# Side-chain requirements of a minibinder against an ArsR-family regulator

## The starting design and its footprint

The starting design is an 87-residue minibinder that lays its first and third helices against a bacterial transcriptional regulator of the ArsR family. All structures and binding outcomes described here are computed rather than measured.

Target sequence: MSDFTRDAQLFKALADEKRLLILDYLKNGETCACVLIDVLGIAQSALSYHMKILCQSGIVSSRQDGKWKHYRLSESGADELLERLKVITDSKGEPANACPCLQKSS

Starting binder sequence: NIILSKAQLHKRSNAIYIRAHAIYERGKAGELREAIEAFSRLIPDAEELLRINRAQEDPDPDVDENARSSIAFMKDMIAEYKRRLAQ

Modelled complex:
């Protein structure tokens, strides 16, 4: 029986418009929390909530400098996400051989 | 007493946070005297925001926390930079 607990965690982290906006902004490089708060127009506690989810999933990593956290896209987290999505959606591309219409008739 | 919307309070709070970060980066780049001066000018702005927020009908706890922690941090950095310059 397949275990999709980790996969669900990854995909749930993406299932939020604000978190997708954060990821889009992080394409520009490592970014201070103060900039993200300004761009999104949200409270610091609201940003902290979102970044906790993204960091726990591994899609984003953080570092602390002084009183400021800086966030960046995790290359390994992005690679994992893409690989898992590809695996889960892979159809194999061939029909089942059990279809009666494919059997030889005589 | 000045009455501000939640959005106006957060905008001012974010401005303090962003300005303090820029000054911190200047201090890391070795501009200790300039950072001391800039923090010294920013502290009154943060203290003013703290007073304004506490005078609101519904003071915002995030704005309060940011103002208090920023003031404490800036004062600590000024003291640290002064110690470095005195060596």
């Amino acid at each position: 029986m397949s275990d999709f607990t980790r996969d669900a965690q990854l995909f749930k982290a993406l299932a939020d418009e604000k978190r997708l906006l954060i990821l889009d902004y992080l394409k520009n490089g490592e970014t201070c929390a103060c900039v993200l708060i300004d761009v999104l127009g949200i409270a610091q506690s609201a940003l902290s909530y979102h970044m906790k989810i993204l960091c726990q999933s591994g899609i984003v990593s953080s570092r602390q400098d002084g009183k400021w956290k800086h966030y960046r896209l995790s290359e390994s987290g992005a690679d994992e996400l893409l690989e898992r999505l590809k695996v889960i959606t892979d159809s194999k591309g061939e029909p089942a051989n059990a279809c009666p219409c494919l059997q030889k008739s005589s | 007493n000045i009455i501000l919307s939640k959005a106006q309070l957060h905008k001012r709070s974010n401005a303090i946070y962003i300005r303090a970060h820029a000054i911190y980066e200047r201090g890391k780049a070795g501009e200790l005297r300039e950072a001391i001066e800039a923090f010294s000018r920013l502290i009154p702005d943060a203290e003013e925001l703290l007073r304004i927020n506490r005078a609101q009908e519904d003071p915002d706890p995030d704005v309060d926390e940011n103002a208090r922690s920023s003031i404490a941090f800036m004062k600590d950095m000024i003291a640290e930079y002064k110690r470095r310059l005195a060596q």

On binder helix 1, His10, Asn14 and Ile18 meet a largely helical patch of the target that includes Cys34, Ile37, Asp38 and Ala43. Binder Tyr17, Ala20, His21 and Tyr24 gather around target Trp68, a strand residue, while binder Lys28 pairs with target Asp65. From helix 3, Asp62, Asn66 and Ser69 hydrogen-bond to target Ser45, Gln44 and Lys67, respectively, and binder Phe73 rests on target Gly66, Lys67 and Trp68. Each mutant is built from and compared with the current lead, initially this design.

## The surface around target Trp68

Carrying A20V, the binder is predicted to bind far worse than the current lead. Ala20 on helix 1 sets its methyl group against target Trp68, and with valine no reliable bound arrangement emerges. The space beside the indole ring probably cannot accommodate a branched side chain.

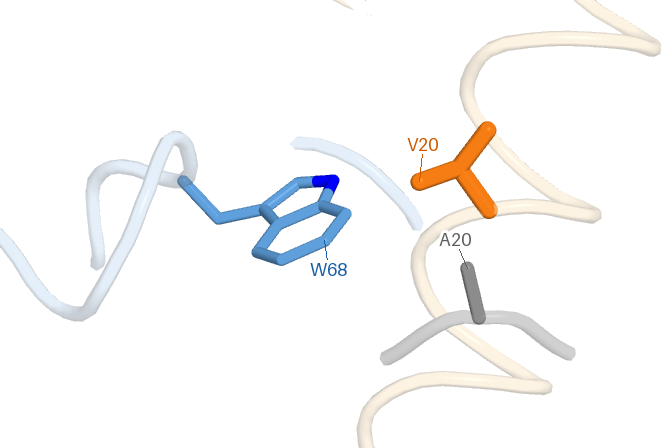
A20V beside target Trp68, with the old side chain in gray, the new one in orange and the target in blue. These views use one predicted model apiece and draw its polar contacts as dashes; the text follows the consensus of the predictions, so the two can differ.

For Y24R/S70Y, the predicted effect on binding is strongly unfavorable. Binder Tyr24 lies against target Asp65, Gly66 and Trp68, hydrogen-bonding to Asp65 and the Gly66 backbone, whereas binder Ser70 only grazes target Lys67. The mutant cannot be placed with confidence. Arginine could in principle pair with the aspartate, but the lost ring or the added bulk on helix 3 may outweigh that.

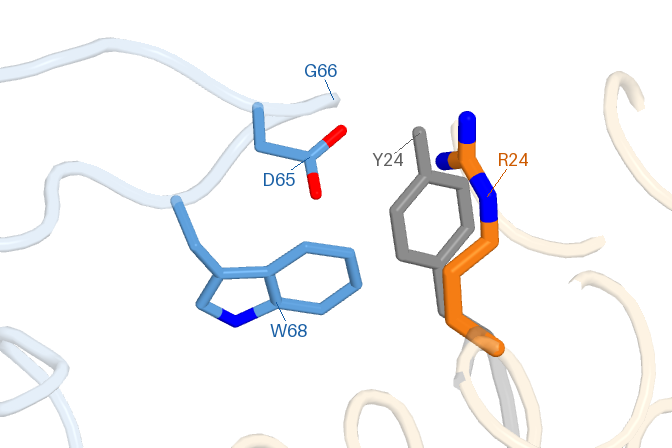
Y24R, overlaid on the earlier design's pose, with target Asp65, Gly66 and Trp68.

The binder is altered by N14S/Y17Q, and its modelled grip loosens greatly. Binder Asn14 contacts target Ile37, and binder Tyr17 spans target Cys34, Ile37, Lys67 and Trp68. The smaller replacements yield no well-defined complex. Loss of the broad aromatic surface is a plausible cause, although the mutations are not separated.

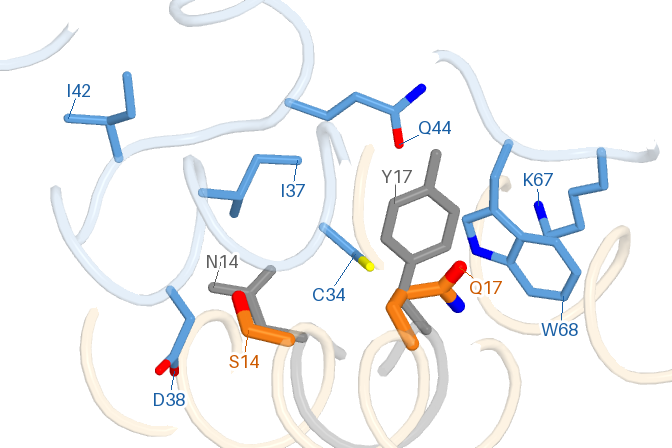
Y17Q and N14S among target residues including Cys34, Ile37, Lys67 and Trp68.

The S13Q/S70Y mutant looks like a large step backward in predicted binding. Ser13 on helix 1 has no persistent target contact, Ser70 on helix 3 merely brushes target Lys67, and enlarging both leaves the binding mode uncertain. The recurrence of S70Y suggests crowding by tyrosine, but that mutation is never examined alone.

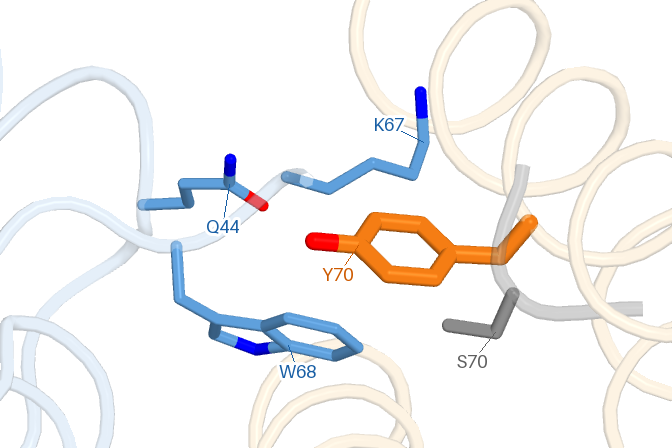
S70Y with target Gln44, Lys67 and Trp68.

When Y24L is introduced, the computed complex is much weaker. Leucine remains hydrophobic but lacks the flat ring and hydroxyl of binder Tyr24, and no dependable placement is found. The position seems to need more than hydrophobicity to engage target Asp65, Gly66 and Trp68.

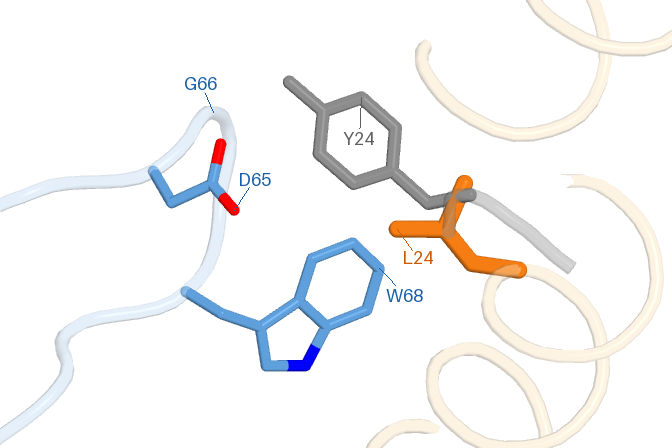
Y24L facing target Asp65, Gly66 and Trp68.

## The target's helical patch and the flanking contacts

Carrying D62K, the binder is expected to bind far worse than the current lead. Asp62 on helix 3 hydrogen-bonds to target Ser45, whereas the lysine mutant has no convincing bound position. Lysine is longer, oppositely charged and unable to accept a hydrogen bond, any of which could matter.

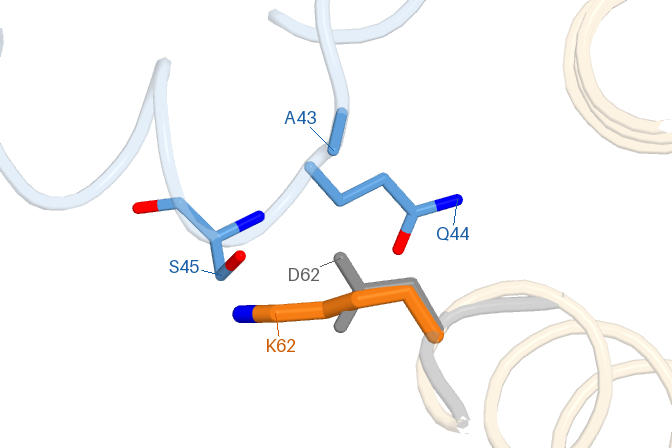
D62K, superimposed on the earlier design's pose, with target Ala43, Gln44 and Ser45.

For I18K/A20R, the prediction is strongly unfavorable. Binder Ile18 rests on target Cys34 and Asp38, and binder Ala20 on target Trp68. With long, charged side chains at both sites, the complex becomes poorly defined. Crowding and the cost of burying charge are reasonable explanations, though the share of each mutation is unknown.

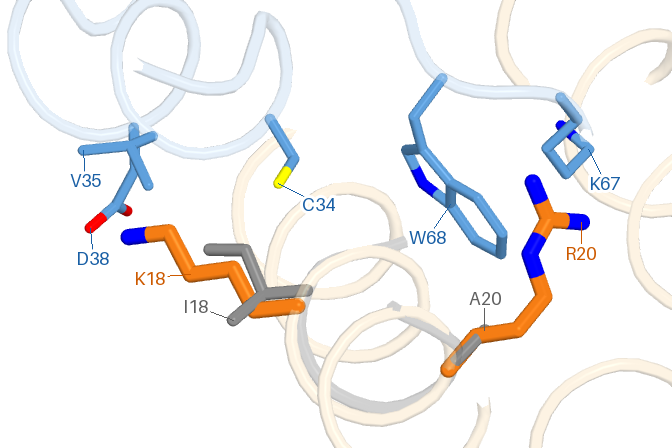
A20R and I18K, laid onto the earlier design's pose, near target Cys34, Asp38 and Trp68.

The I18Y mutation greatly loosens the binder's predicted hold. Isoleucine fits against target Cys34 and Asp38, but tyrosine gives no trustworthy arrangement. This helical surface appears to suit a compact aliphatic group better than a long aromatic one.

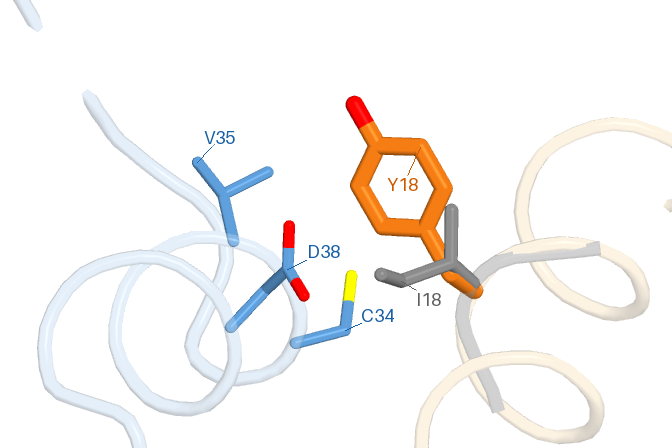
I18Y, overlaid on the earlier design's pose, with target Cys34, Val35 and Asp38.

The A20I/D62L mutant looks like a major setback in modelled binding. It places a branched residue beside target Trp68 and removes the binder's hydrogen-bond partner for target Ser45, leaving no reliable complex to inspect. The result agrees with the single mutants at both positions without showing which change dominates.

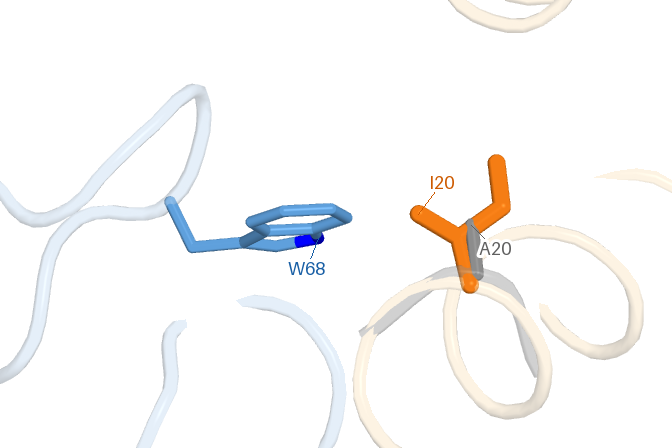
A20I, superimposed on the earlier design's pose, beside target Trp68.

When K28R/S69N is introduced, the predicted complex is far weaker. Binder Lys28 forms a salt bridge with target Asp65, and binder Ser69 a hydrogen bond with target Lys67. Although charge and polarity are conserved, the mutant cannot be positioned reliably, suggesting that at least one site depends on side-chain length or shape.

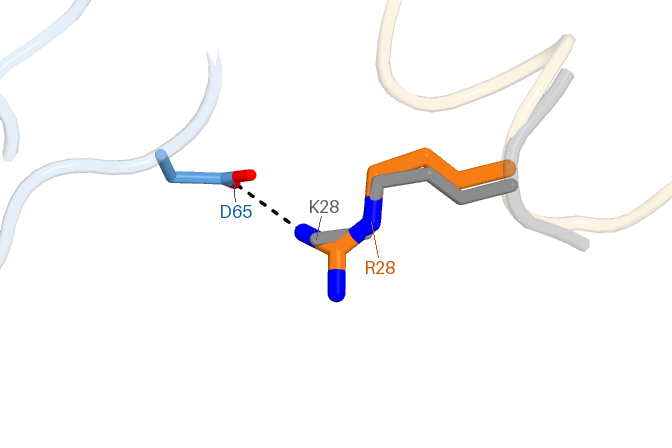
K28R opposite target Asp65.

Carrying H10D, the binder is computed to bind much worse than the current lead. His10 on helix 1 leans on target Ala43, and with aspartate the docking becomes uncertain. A short, strongly hydrated carboxylate is probably a poor substitute for a ring against this nonpolar side chain.

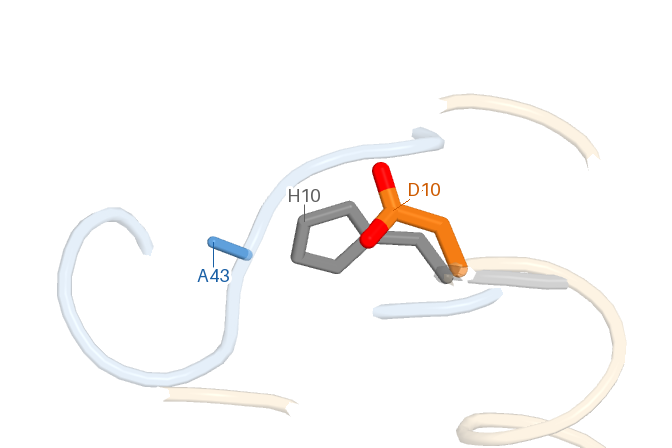
H10D, laid onto the earlier design's pose, beside target Ala43.

## The target's charged turn, Asp65 to Lys67

For S70D, the predicted effect is strongly favorable, and this mutant becomes the current lead. Where serine on helix 3 scarcely reaches target Lys67, aspartate forms a salt bridge. Elsewhere, binder Ser13 gains a hydrogen bond to target Gln44, and binder Ile18 gains contact with target Ile37. A complementary charge with little added bulk may thus help seat helix 1 as well.

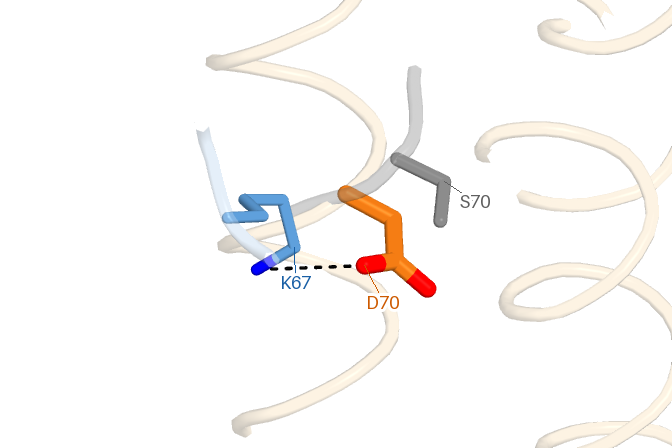
S70D opposite target Lys67.

The current lead is altered by K28Q, and its modelled grip loosens sharply. The salt bridge from binder Lys28 to target Asp65 disappears, and glutamine finds no lasting contact. Binder Glu25 also ceases to lie near the like-charged Asp65, but any relief of repulsion apparently fails to repay the lost ion pair.

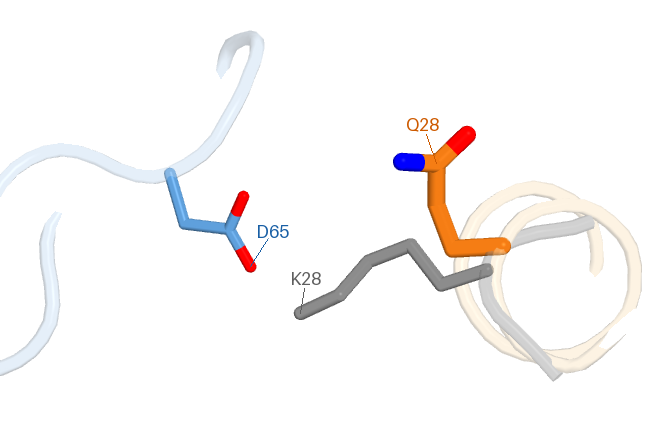
K28Q with target Asp65.

The Y24F/D70N mutant looks like a step backward in predicted affinity. Binder Phe24 still lies against target Asp65, Gly66 and Trp68 but loses the hydrogen bonds of tyrosine. At binder position 70, the salt bridge to target Lys67 gives way to a hydrogen bond. Both replacements largely preserve shape, which may limit the damage, and either polar loss could account for the decline.

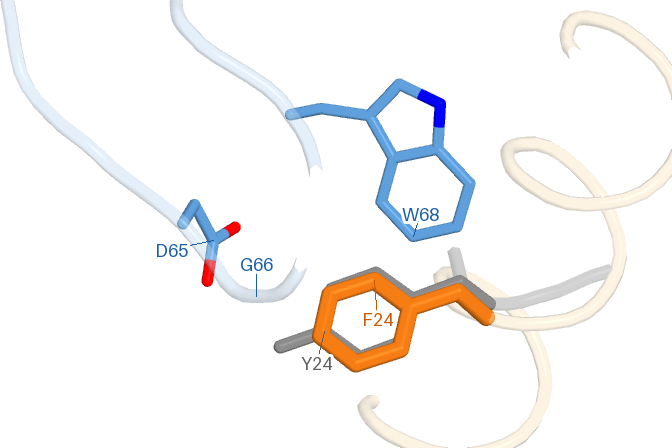
Y24F against target Asp65, Gly66 and Trp68.

## The region around target Gln44 and Ile37

When N66E/M77Q is introduced, the computed complex is tighter, and both mutations join S70D in the current lead. Binder Asn66 only skims target Gln44 in the S70D design, whereas the longer glutamate packs against it. Position 77, also on helix 3, makes no sustained target contact as methionine or glutamine. The added reach at position 66 is a plausible explanation, but an indirect contribution from M77Q cannot be excluded.

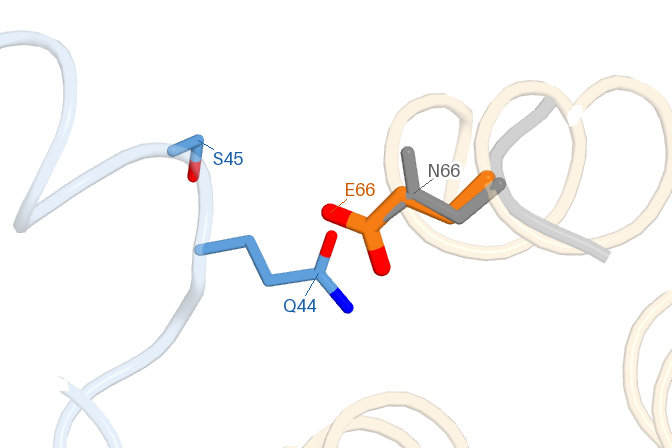
N66E beside target Gln44 and Ser45.

Carrying N14L/I18V, the binder is predicted to bind far worse. In the current lead, binder Asn14 contacts target Ile37 and hydrogen-bonds to the backbone of target Ile42, while binder Ile18 covers target Cys34, Ile37 and Asp38. The mutant has no credible bound geometry. A leucine side chain cannot make that hydrogen bond and valine offers less surface, so either may contribute.

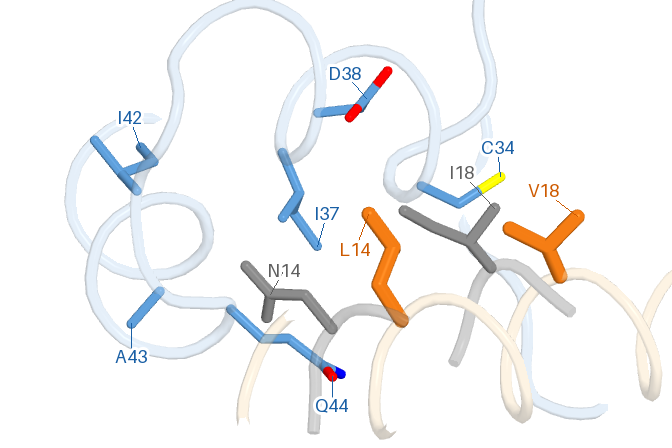
N14L and I18V among target residues including Cys34, Ile37, Asp38 and Ile42.

For Y17I/I18K, the computed effect is strongly unfavorable. Binder Tyr17 now contacts target Cys34, Ile37, Gln44 and Trp68, with a backbone hydrogen bond to Trp68, and isoleucine retains only the packing against the tryptophan. Binder Lys18 gains a salt bridge with target Asp38 but gives up target Cys34 and Ile37. The new ion pair seems unable to replace so much nonpolar contact.

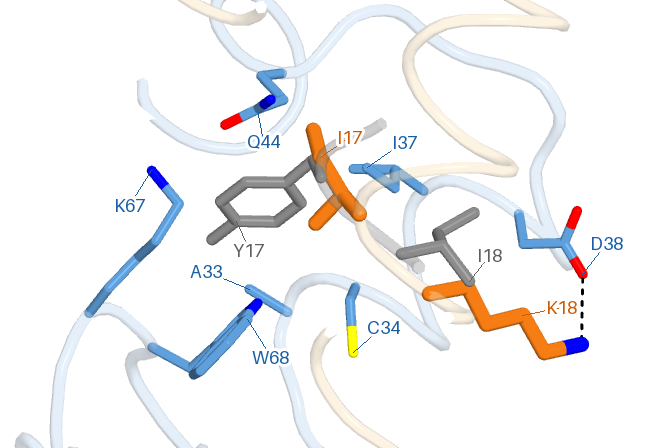
Y17I and I18K among target residues including Cys34, Ile37, Asp38, Gln44 and Trp68.

The H10F/E66L mutations greatly loosen the binder's predicted hold. Binder Phe10 still meets target Ala43 and binder Leu66 still meets target Gln44, so the local contacts do not explain the result. Binder Ile18 does lose contact with target Ile37, which may reflect a shift in how helix 1 sits.

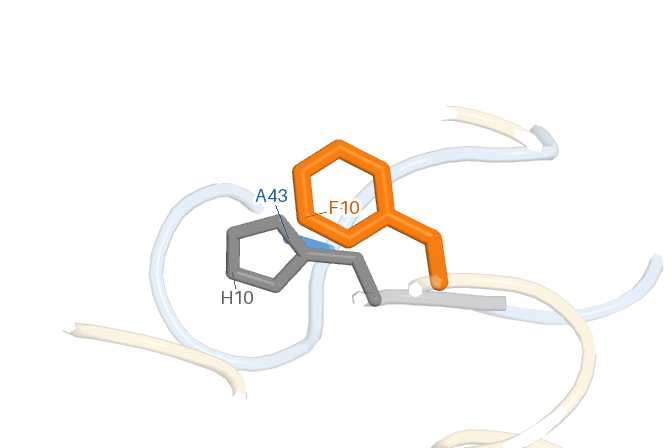
H10F beside target Ala43.

The E66D mutant looks like a large step backward in modelled binding. Binder Asp66 keeps the charge and still touches target Gln44, but the backbone hydrogen bond between binder Tyr17 and target Trp68 is lost. The shorter side chain may maintain its contact only by displacing the binder. Glutamate is therefore preferred to aspartate here, although this does not settle its share of the N66E/M77Q gain.

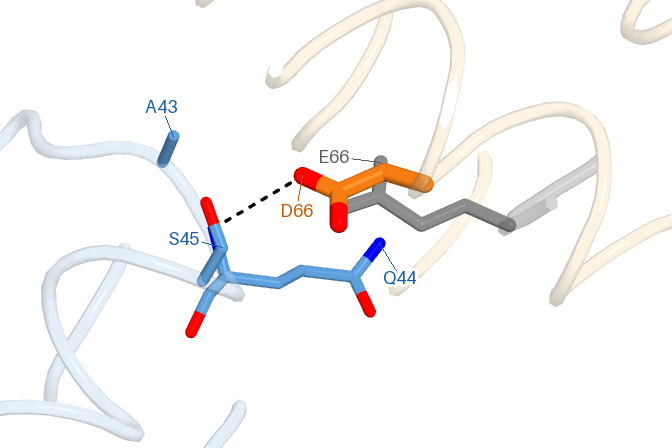
E66D with target Ala43, Gln44 and Ser45.

## The interface as a whole

The best design overall carries N66E/S70D/M77Q, all on helix 3. It is predicted to bind far better than the starting design, and its interface is modelled with confidence.

Final binder sequence: NIILSKAQLHKRSNAIYIRAHAIYERGKAGELREAIEAFSRLIPDAEELLRINRAQEDPDPDVDEEARSDIAFMKDQIAEYKRRLAQ

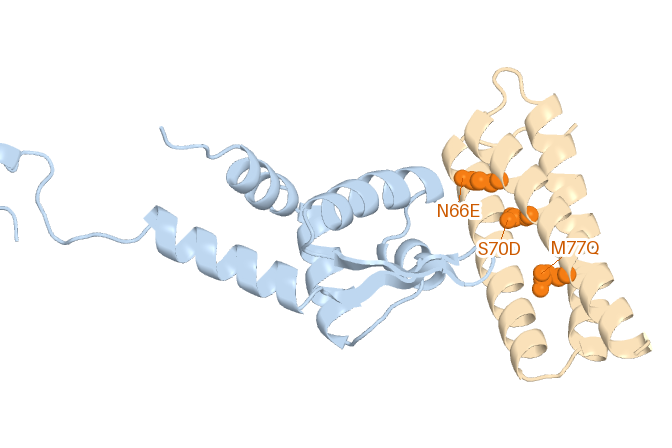
The whole final complex, with the target in pale blue, the binder in pale orange and the side chains that differ from the start as orange spheres.

The predictions favor a closely fitted core on binder helix 1. Tyr17 spans the target's helical patch and Trp68, Ala20 stays small beside that tryptophan, and Ile18 supplies aliphatic surface to target Cys34 and Ile37. Binder Tyr24 combines ring packing with hydrogen bonds to target Asp65 and Gly66. Binder His21 and Phe73 also border target Trp68, but neither is varied.

Around this core, the predictions favor complementary charges and polar side chains of suitable length: binder Lys28 for target Asp65, Asp70 for target Lys67, Asp62 for target Ser45 and Glu66 for target Gln44. They also favor keeping binder His10 against target Ala43 and, on the weaker evidence of paired mutations, binder Ser13, Asn14 and Ser69. The binder changes they disfavor include added bulk at position 20, an aromatic or charged residue at 18, loss of the ring at 17 or 24, and loss of the charge at 28. Even chemically conservative replacements warrant caution, since shortening binder Glu66 by a single methylene group carries a large predicted cost.